# Side-chain changes in a nanobody designed against a family 28 glycosyl transferase

Target, a bacterial family 28 glycosyl transferase (possibly a single domain): MIFVTVGTQLAFDRLIEAVDVWAGNNPGETVFAQIGPGQYKPKNCTFADFVPPDKANELIRTADLIISHAGMGSILTALKYQKPILVLPRKASLGEHRNEHQLATAKWLGRKPGVFVADEANDIATILSSRSQLKSGDGISEYAQPAFTDRLKDCIDLA

Starting binder, a 116-residue nanobody: EVQLVESGGGLVQAGGSLRLFCAASGFTLGYAPVAWLRQAPGKRREWVALIIGESRTEYADSVKDRFTISRDNAKNTVSLQMNSLKPEDTAIYFCARIQDFKVDLWGQGTQVTVSS

Here is the predicted structure of the unmutated complex.
Amino acid sequence: MIFVTVGTQLAFDRLIEAVDVWAGNNPGETVFAQIGPGQYKPKNCTFADFVPPDKANELIRTADLIISHAGMGSILTALKYQKPILVLPRKASLGEHRNEHQLATAKWLGRKPGVFVADEANDIATILSSRSQLKSGDGISEYAQPAFTDRLKDCIDLA
Amino acid sequence: EVQLVESGGGLVQAGGSLRLFCAASGFTLGYAPVAWLRQAPGKRREWVALIIGESRTEYADSVKDRFTISRDNAKNTVSLQMNSLKPEDTAIYFCARIQDFKVDLWGQGTQVTVSS
């Protein structure tokens, strides 16, 4: 089972549509999507606008693959549960986010084993064509590097 | 609908203990980084503790070895255990979510008052 999430606050139709098209070409795959406030309603996936936190954690723990926006929380959660995660960064230039901070998140965390980054929506189907090669890493949240931790402290101090 | 709500504050004597809770509603906290901050009367808000993932923690020097941050994903919460409390720990305590190297969600705060 593949769990797709855009979070709960911002639409991400570019991601949902790309996954939906792929699912239509791969009917043997079971896909469930949390689409948030998105307007694109998938035709080849089951979906919900919002999943309660306890159920969302269960879906992540039981999924074979997570497909997500490049949010820090989603990536760290997938790494903790040792789940492979494929991310597409939101782009401020497309009105998907206030800034380009997801590109920085993808750059920083995308180098970790088990994190796979699509640069464009069209890359999703290409990466998924080798789905059996999308393997989890050893986890990251327990062993965050000092530079990463220092960067987080800096953003807290500026708040 | 998306919010963080702090609880567990109150009045305590010096040397005592309190446990603060930060509950997330409308979203799944997961292993997102969460910080506790505090603001004493007439002072600037200061960072207190940070948790990344399940168990990677950092503390300000002023609270190190007295405070412990932890997370309980089954309850969608982060907590702050505060031991050996001092009058200078008197402050409003806030939890904050860090998303993409920015604090993007704040709680309303809970008052902690430590009497001598």
């Amino acid at each position: 089972m593949i769990f797709v999430t855009v979070g709960t606050q911002l639409a991400f139709d570019r991601l949902i549509e790309a996954v939906d098209v792929w699912a239509g070409n791969n009917p043997g795959e079971t896909v469930f999507a949390q689409i948030g406030p998105g307007q694109y309603k998938p035709k080849n996936c089951t979906f919900a606008d919002f999943v309660p936190p306890d159920k969302a954690n269960e879906l992540i723990r039981t999924a074979d693959l997570i497909i997500s926006h490049a949010g820090m929380g989603s990536i760290l959660t997938a790494l903790k549960y040792q789940k492979p995660i494929l991310v597409l960064p939101r782009k401020a230039s497309l009105g998907e986010h206030r800034n380009e901070h997801q590109l920085a998140t993808a750059k920083w965390l995308g180098r970790k084993p088990g994190v796979f980054v699509a640069d464009e929506a069209n890359d999703i189907a290409t990466i998924l064509s080798s789905r059996s090669q999308l393997k989890s890493g050893d986890g990251i949240s327990e062993y965050a590097q000092p530079a990463f931790t220092d960067r987080l402290k800096d953003c807290i101090d500026l708040a | 609908e998306v919010q963080l709500v702090e609880s567990g504050g109150g009045l305590v004597q010096a040397g005592g203990s309190l446990r603060l809770f930060c509950a997330a509603s409308g979203f799944t906290l997961g292993y997102a980084p969460v910080a506790w901050l505090r603001q004493a009367p007439g002072k600037r808000r200061e960072w207190v503790a940070l948790i990344i993932g399940e168990s990677r923690t950092e503390y300000a020097d002023s609270v190190k070895d007295r405070f412990t941050i932890s997370r309980d994903n089954a309850k969608n919460t982060v907590s702050l255990q505060m031991n050996s409390l001092k009058p200078e720990d008197t402050a409003i305590y806030f939890c904050a979510r860090i998303q993409d190297f920015k604090v993007d969600l704040w709680g309303q705060g809970t008052q902690v008052t430590v009497s001598s």

The site was largely helical. In the starting model, the binder's CDR3 lay against target M72, H101, T105, W108, F148 and L152, while CDR1 reached P53 and the helix bearing T77, K80 and Y81. CDR2 met target K80 and, with nearby framework residues, covered the stretch from T149 to A159.

All structures and binding effects described here were predicted by computation, and none was measured in a laboratory. Residues are numbered sequentially along each chain, not by an antibody scheme.

## Round 1: D100Y/V103F

The CDR3 pair D100Y/V103F was predicted to be harmful, and the starting design was retained. Binder D100 had hydrogen-bonded to target T105 and the M72 backbone, while binder V103 rested on target I156 and A159. The variant could not be placed reliably on the target. Two larger rings may have crowded the interface, but their effects could not be separated.

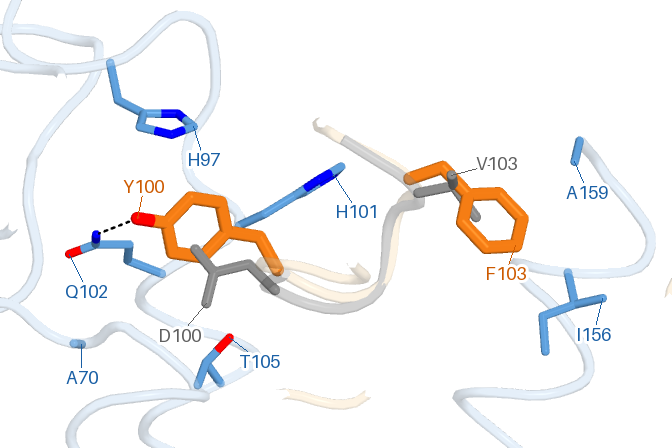
D100Y/V103F, with old side chains in gray, new ones in orange and target residues, including H101, Q102, T105, I156 and A159, in blue. The close-ups each come from a single predicted structure, whose polar contacts are dashed; some don't hold up in repeat predictions, and the text doesn't count them.

## Round 2: F101Y

F101Y, also in CDR3, was predicted to be harmful and was dropped. Binder F101 had occupied a mostly nonpolar pocket formed by target M72, W108, F148, R151 and L152. No dependable model of the tyrosine complex emerged, so a cost for burying the added hydroxyl was only an inference.

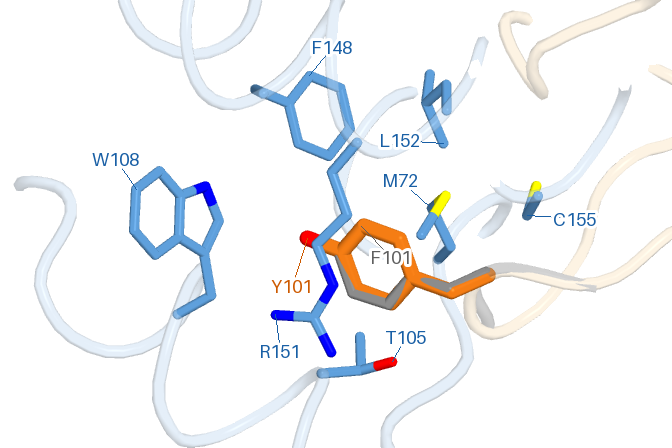
F101Y among target M72, W108, F148, R151 and L152.

## Round 3: K102E

The CDR3 charge reversal K102E was predicted to be helpful, and this variant became the best design so far. Binder K102 had held a positive charge near target R98. The glutamate instead hydrogen-bonded to target N99 and H101 and lay against H101. The gain probably came from trading a repulsion for favorable polar contacts.

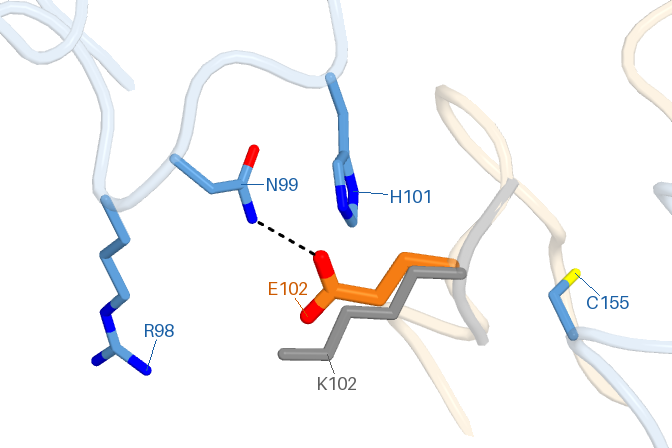
K102E beside target R98, N99 and H101.

## Round 4: F101Y

With E102 in place, F101Y was again predicted to be harmful and was not kept. The binder's phenylalanine had filled the same pocket, now also touching target A104, whereas the tyrosine variant had no trustworthy placement. Changing the neighboring charge apparently did not make the hydroxyl acceptable.

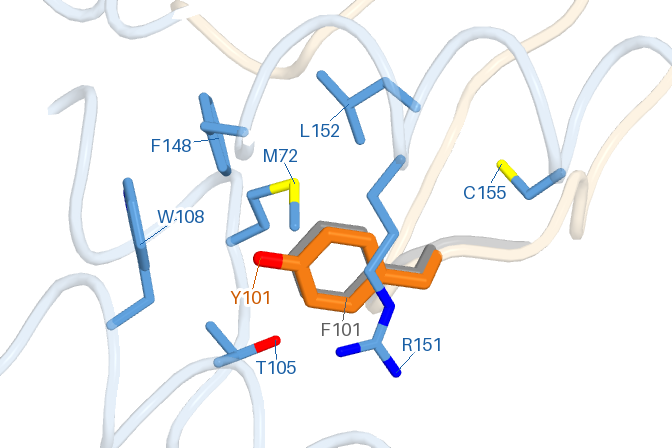
F101Y in the E102 background, with target M72, T105, W108, F148 and L152.

## Round 5: G30R

The CDR1 change G30R was predicted to be harmful, so glycine stayed. Binder G30 had only grazed target T77, and the arginine complex was too uncertain for contacts to explain the result. The loop may have needed glycine's small size or backbone freedom.

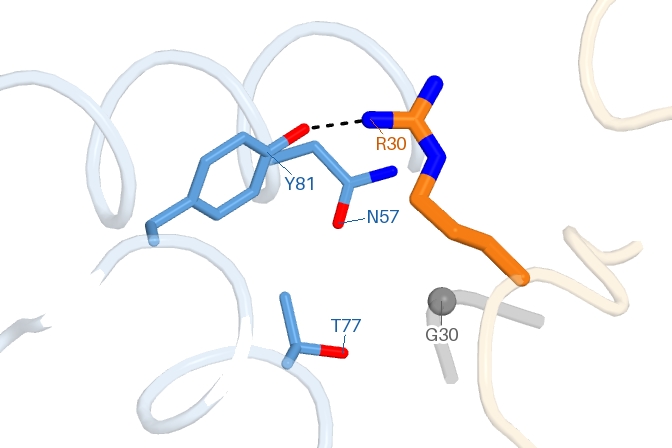
G30R near target N57, T77 and Y81.

## Round 6: R56N/Q99F

Together, R56N/Q99F were predicted to be harmful, and both were discarded. In CDR2, binder R56 had leaned on target A144. In CDR3, binder Q99 had lain against target G71 and hydrogen-bonded to the G73 backbone. A phenylalanine side chain cannot make such a bond, but with two changes and no reliable structure, the cause remained open.

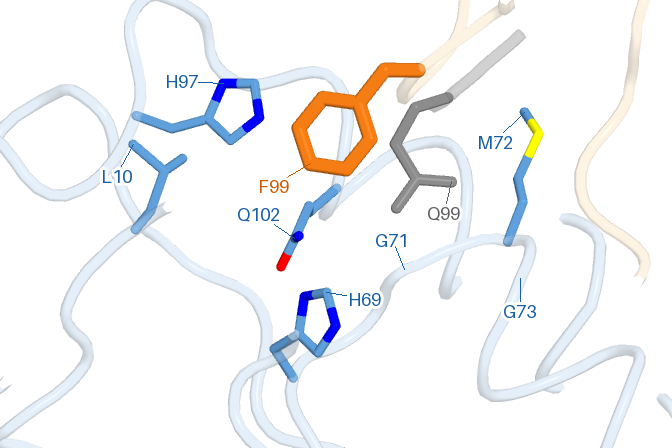
Q99F with target H69, G71, M72 and G73.

## Round 7: F101L

F101L was predicted to be very harmful and was rejected. The binder's ring had contacted target M72, A104, W108, F148, R151 and L152, and the leucine variant could not be positioned with confidence. Since leucine is also nonpolar, hydrophobicity alone seemed insufficient. Taken with the tyrosine results, this suggested a pocket suited to a flat ring without a polar tip.

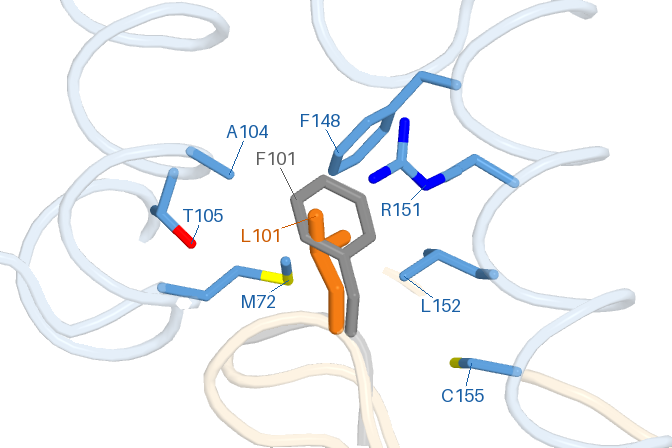
F101L among target M72, A104, F148, R151 and L152.

## Round 8: G26N/Y31W

The CDR1 combination G26N/Y31W was predicted to be harmful, leaving the K102E variant as the best design so far. Binder N26 brushed target T8, as glycine had, and touched F50 just as faintly. Binder W31 kept the backbone hydrogen bond to target T77 and the packing against T77, K80 and Y81, but lost the tyrosine's contact with L76. Elsewhere, binder R56 gained a hydrogen bond to the target A144 backbone. The larger side chains appeared to add little useful contact, though neither was tested alone.

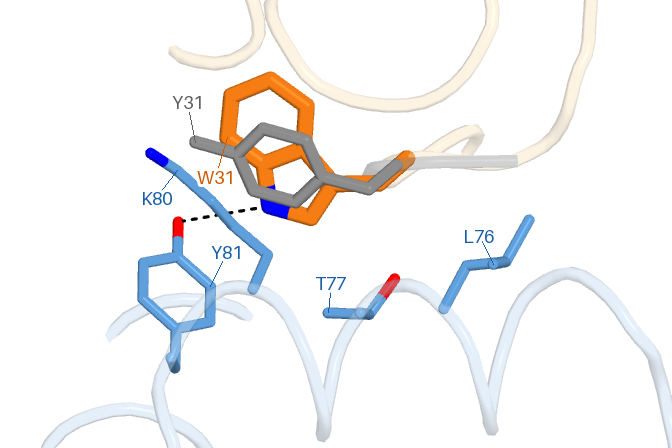
Y31W against target L76, T77, K80 and Y81.

## Round 9: E54D/R56I

In CDR2, E54D/R56I was predicted to be helpful, and both changes were carried forward. The shorter binder D54 preserved the salt bridge and packing with target K80, and binder I56 rested on target A144 as arginine had. Nearby, binder I52 gained contact with target F148, while binder E58 lost contact with target T149. More compact side chains may have let the loop settle against this partly nonpolar surface, but the credit belonged to the pair.

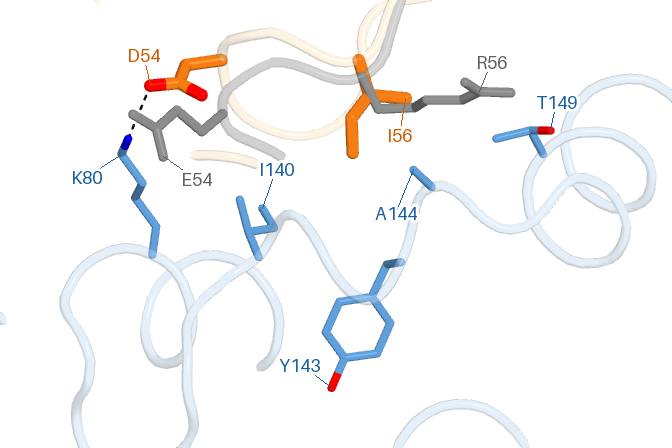
E54D/R56I with target K80, I140, Y143, A144 and T149.

## Round 10: T28Y/E58V

T28Y/E58V was predicted to be helpful and joined the best design so far. In CDR1, binder T28 had touched only target P53. The tyrosine extended across P53, A56, N57, I60 and T77 and hydrogen-bonded to N57. In CDR2, binder V58 exchanged the glutamate's salt bridge with target K153 for packing against T149 and K153.

Binder N73 also gained hydrogen bonds to target N57 and Y81, and binder Q99 to the target M72 backbone, while binder R97 lost its bond to target Q9. The tyrosine's broader coverage was a plausible source of the gain, although its share was not isolated.

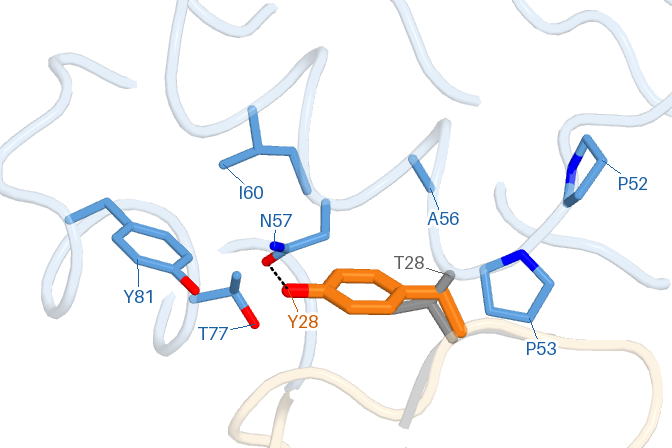
T28Y with target P53, A56, N57, I60 and T77.

## Round 11: D100T

On its own, D100T was predicted to be helpful, and it was adopted. Binder T100 still packed against target H101 and Q102, but lacked the aspartate's hydrogen bonds to M72, H101, Q102 and T105. Binder N73 also lost its bond to target N57. In return, binder Q99 formed a hydrogen bond between its own backbone and that of target M72, and binder F101 reached target T105. Removing water from a carboxylate is costly, so a small neutral residue may have been easier to bury while seating its neighbors better.

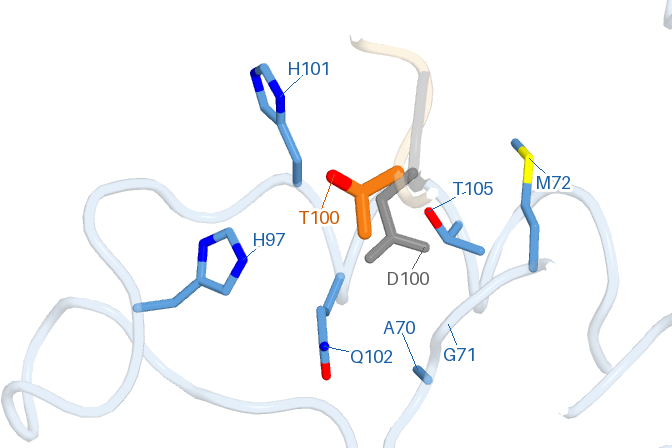
D100T beside target M72, H101, Q102 and T105.

## Round 12: V58E/F101Y

V58E/F101Y was predicted to be harmful, and neither change was kept. Binder E58 recovered the salt bridge with target K153 in place of packing against it, and still touched T149. Binder Y101 remained in the pocket but lost contact with target W108, and the main-chain bond between binder Q99 and target M72 disappeared. The hydroxyl may have displaced CDR3, while the effect of E58 alone was unresolved.

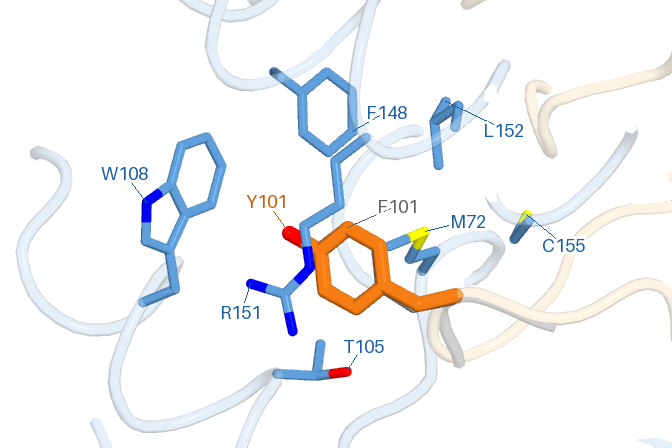
F101Y, from the V58E/F101Y pair, with target M72, W108, F148 and R151.

## Round 13: F101Y

Made alone in the best design so far, F101Y was still predicted to be harmful and was set aside. Binder Y101 again lost target W108, and binder Q99 again lost its main-chain bond to target M72. Binder Y28 also came away from target T77. The CDR3 losses therefore did not require V58E, which supported a poor fit of the hydroxyl itself.

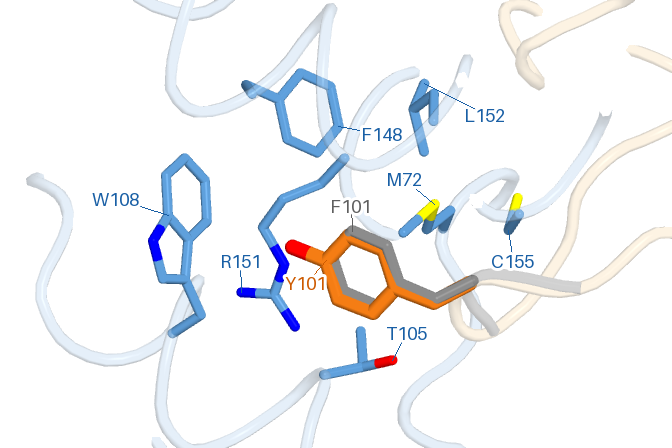
F101Y in the T100 background, with target M72, T105, W108 and F148.

## Round 14: Y31F/F101Y

The reciprocal changes Y31F/F101Y were predicted to be harmful and were not carried forward. Binder F31 reproduced the tyrosine's contacts with target T77, K80 and Y81. Binder Y101 once more lacked the target W108 contact, and the backbones of binder Q99 and target M72 were no longer bonded. This resembled F101Y alone and revealed little about the hydroxyl at position 31.

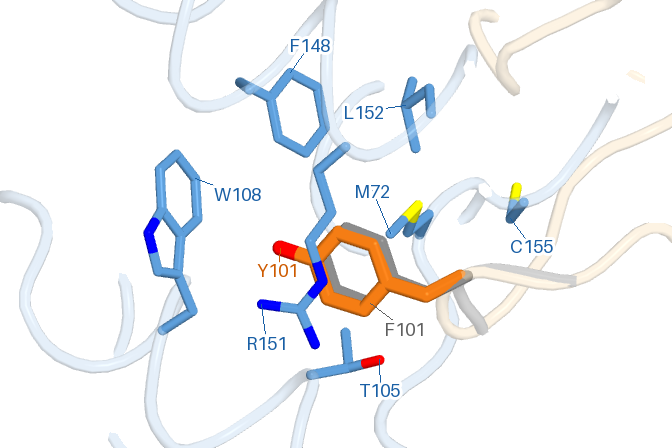
F101Y, from the Y31F/F101Y pair, with target M72, W108, F148 and L152.

## Round 15: I52M

The CDR2 change I52M was predicted to be harmful, so isoleucine remained. Binder I52 had packed against target F148 and L152. Methionine kept F148 and reached L76 and Y143, but gave up L152. Binder D54 also stopped packing against target K80, and binder I56 against target Y143, which it had come to touch by this stage. The longer, more flexible chain seemed to make its new contacts at its neighbors' expense.

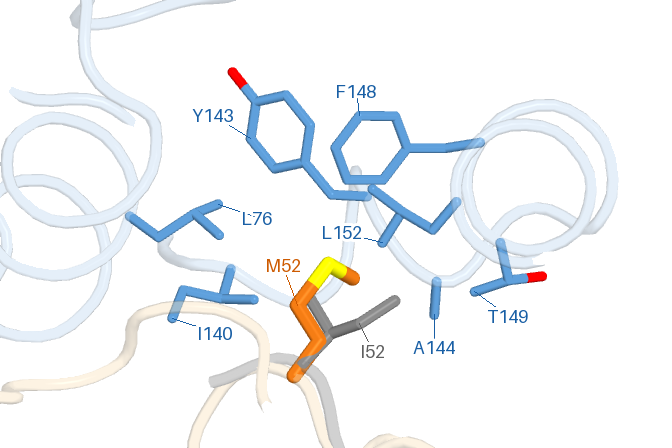
I52M among target L76, Y143, F148 and L152.

## Round 16: Y28T/I56N

Y28T/I56N was predicted to be strongly harmful and was discarded. Binder T28 touched target P53 and hydrogen-bonded to its backbone, but lost the tyrosine's reach to A56, N57, I60 and T77. Binder N56 retained only target A144, whereas isoleucine had also covered I140 and Y143. Binder D54 lost its packing with target K80, and binder R97 a hydrogen bond to target T8. Shrinking two packing surfaces at once probably accounted for the large penalty.

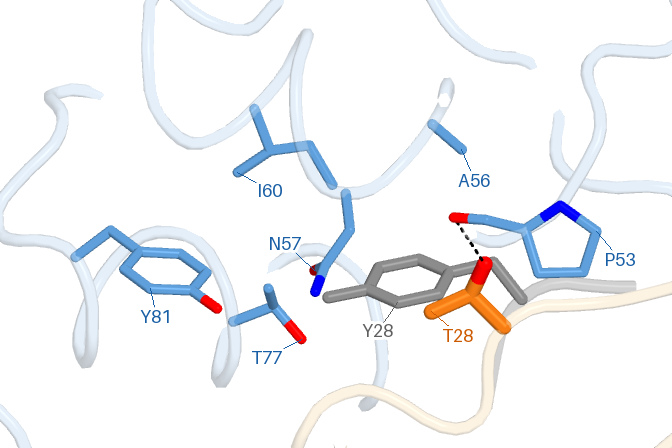
Y28T with target P53, A56, N57, I60 and T77.

## Round 17: G53N/F101Y

The pair G53N/F101Y was predicted to be harmful, and the best design so far was unchanged. In CDR2, binder N53 packed against target I140, which glycine had scarcely reached. Binder Y101 shifted toward target H101 and A104 and hydrogen-bonded to R151, leaving M72, T105, W108, F148 and L152.

Binder I98 gained contact with target L152, and binder T100 with target M72 and T105. However, binder Y28, D54 and I56 lost packing against target T77, K80 and I140, respectively. The tyrosine appeared to find a polar partner at the cost of its pocket, though N53 may also have contributed.

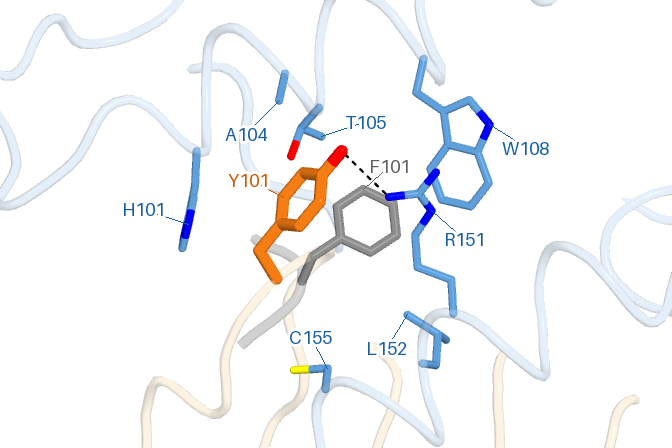
F101Y, from the G53N/F101Y pair, with target H101, A104, W108 and R151.

## Round 18: L50G/T100Q

L50G/T100Q was predicted to be very harmful and was rejected. In CDR2, binder L50 had covered target L152 and I156, whereas glycine made no lasting contact. Binder Q100 packed against target H101 and Q102, like threonine, but binder Q99 lost its main-chain bond to target M72 and binder F101 lost target T105. Binder R97 switched its hydrogen bond from target T8 to Q9. A gap in the nonpolar interface and a disturbed CDR3 were both plausible causes.

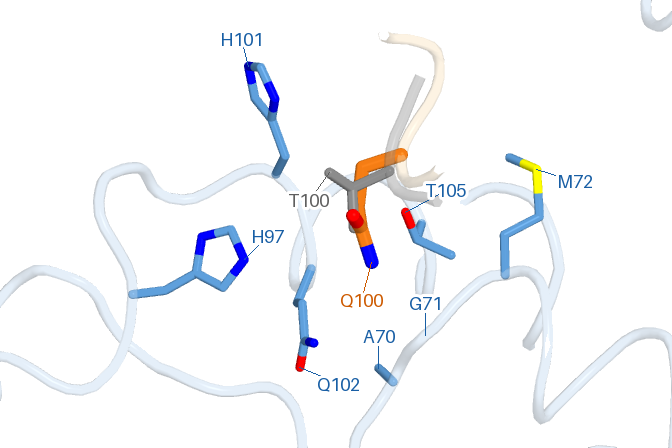
T100Q beside target M72, H101, Q102 and T105.

## The best design and the target's preferences

The best design overall carried T28Y/E54D/R56I/E58V/D100T/K102E. It was predicted to be a far better binder than the starting design, and its interface was modelled with confidence.

Final sequence: EVQLVESGGGLVQAGGSLRLFCAASGFYLGYAPVAWLRQAPGKRREWVALIIGDSITVYADSVKDRFTISRDNAKNTVSLQMNSLKPEDTAIYFCARIQTFEVDLWGQGTQVTVSS

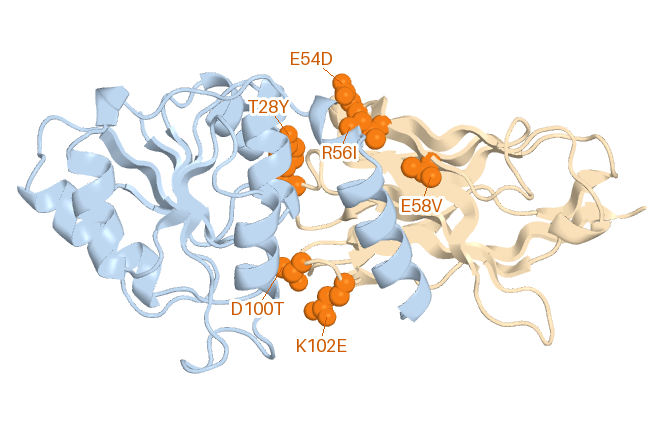
The whole final complex, with the target in pale blue, the binder in pale orange and the side chains that differ from the start as orange spheres.

In CDR3, the predictions favored phenylalanine at binder position 101, in the pocket formed by target M72, T105, W108, F148, R151 and L152. On either side, they favored a small neutral threonine at 100 and an acidic glutamate at 102, the latter facing target R98 and H101. Single changes supported each of these preferences. Binder Q99 tied the loop to the target backbone at M72 and G73.

In CDR2, the predictions favored branched nonpolar residues (L50, I52, I56 and V58) over the target surface from I140 to I156, with an acidic residue at 54 opposite target K80. In CDR1, they favored tyrosine at 28, spanning target P53 to I60, with Y31 retained against target T77, K80 and Y81. Apart from I52, these preferences rested on paired changes and were less certain individually.

The predictions argued against tyrosine or leucine at binder position 101, lysine at 102, methionine at 52 and arginine at 30. Combinations that put bulky rings at 99, 100 or 103, or stripped packing surface from 28, 50 or 56, were also disfavored.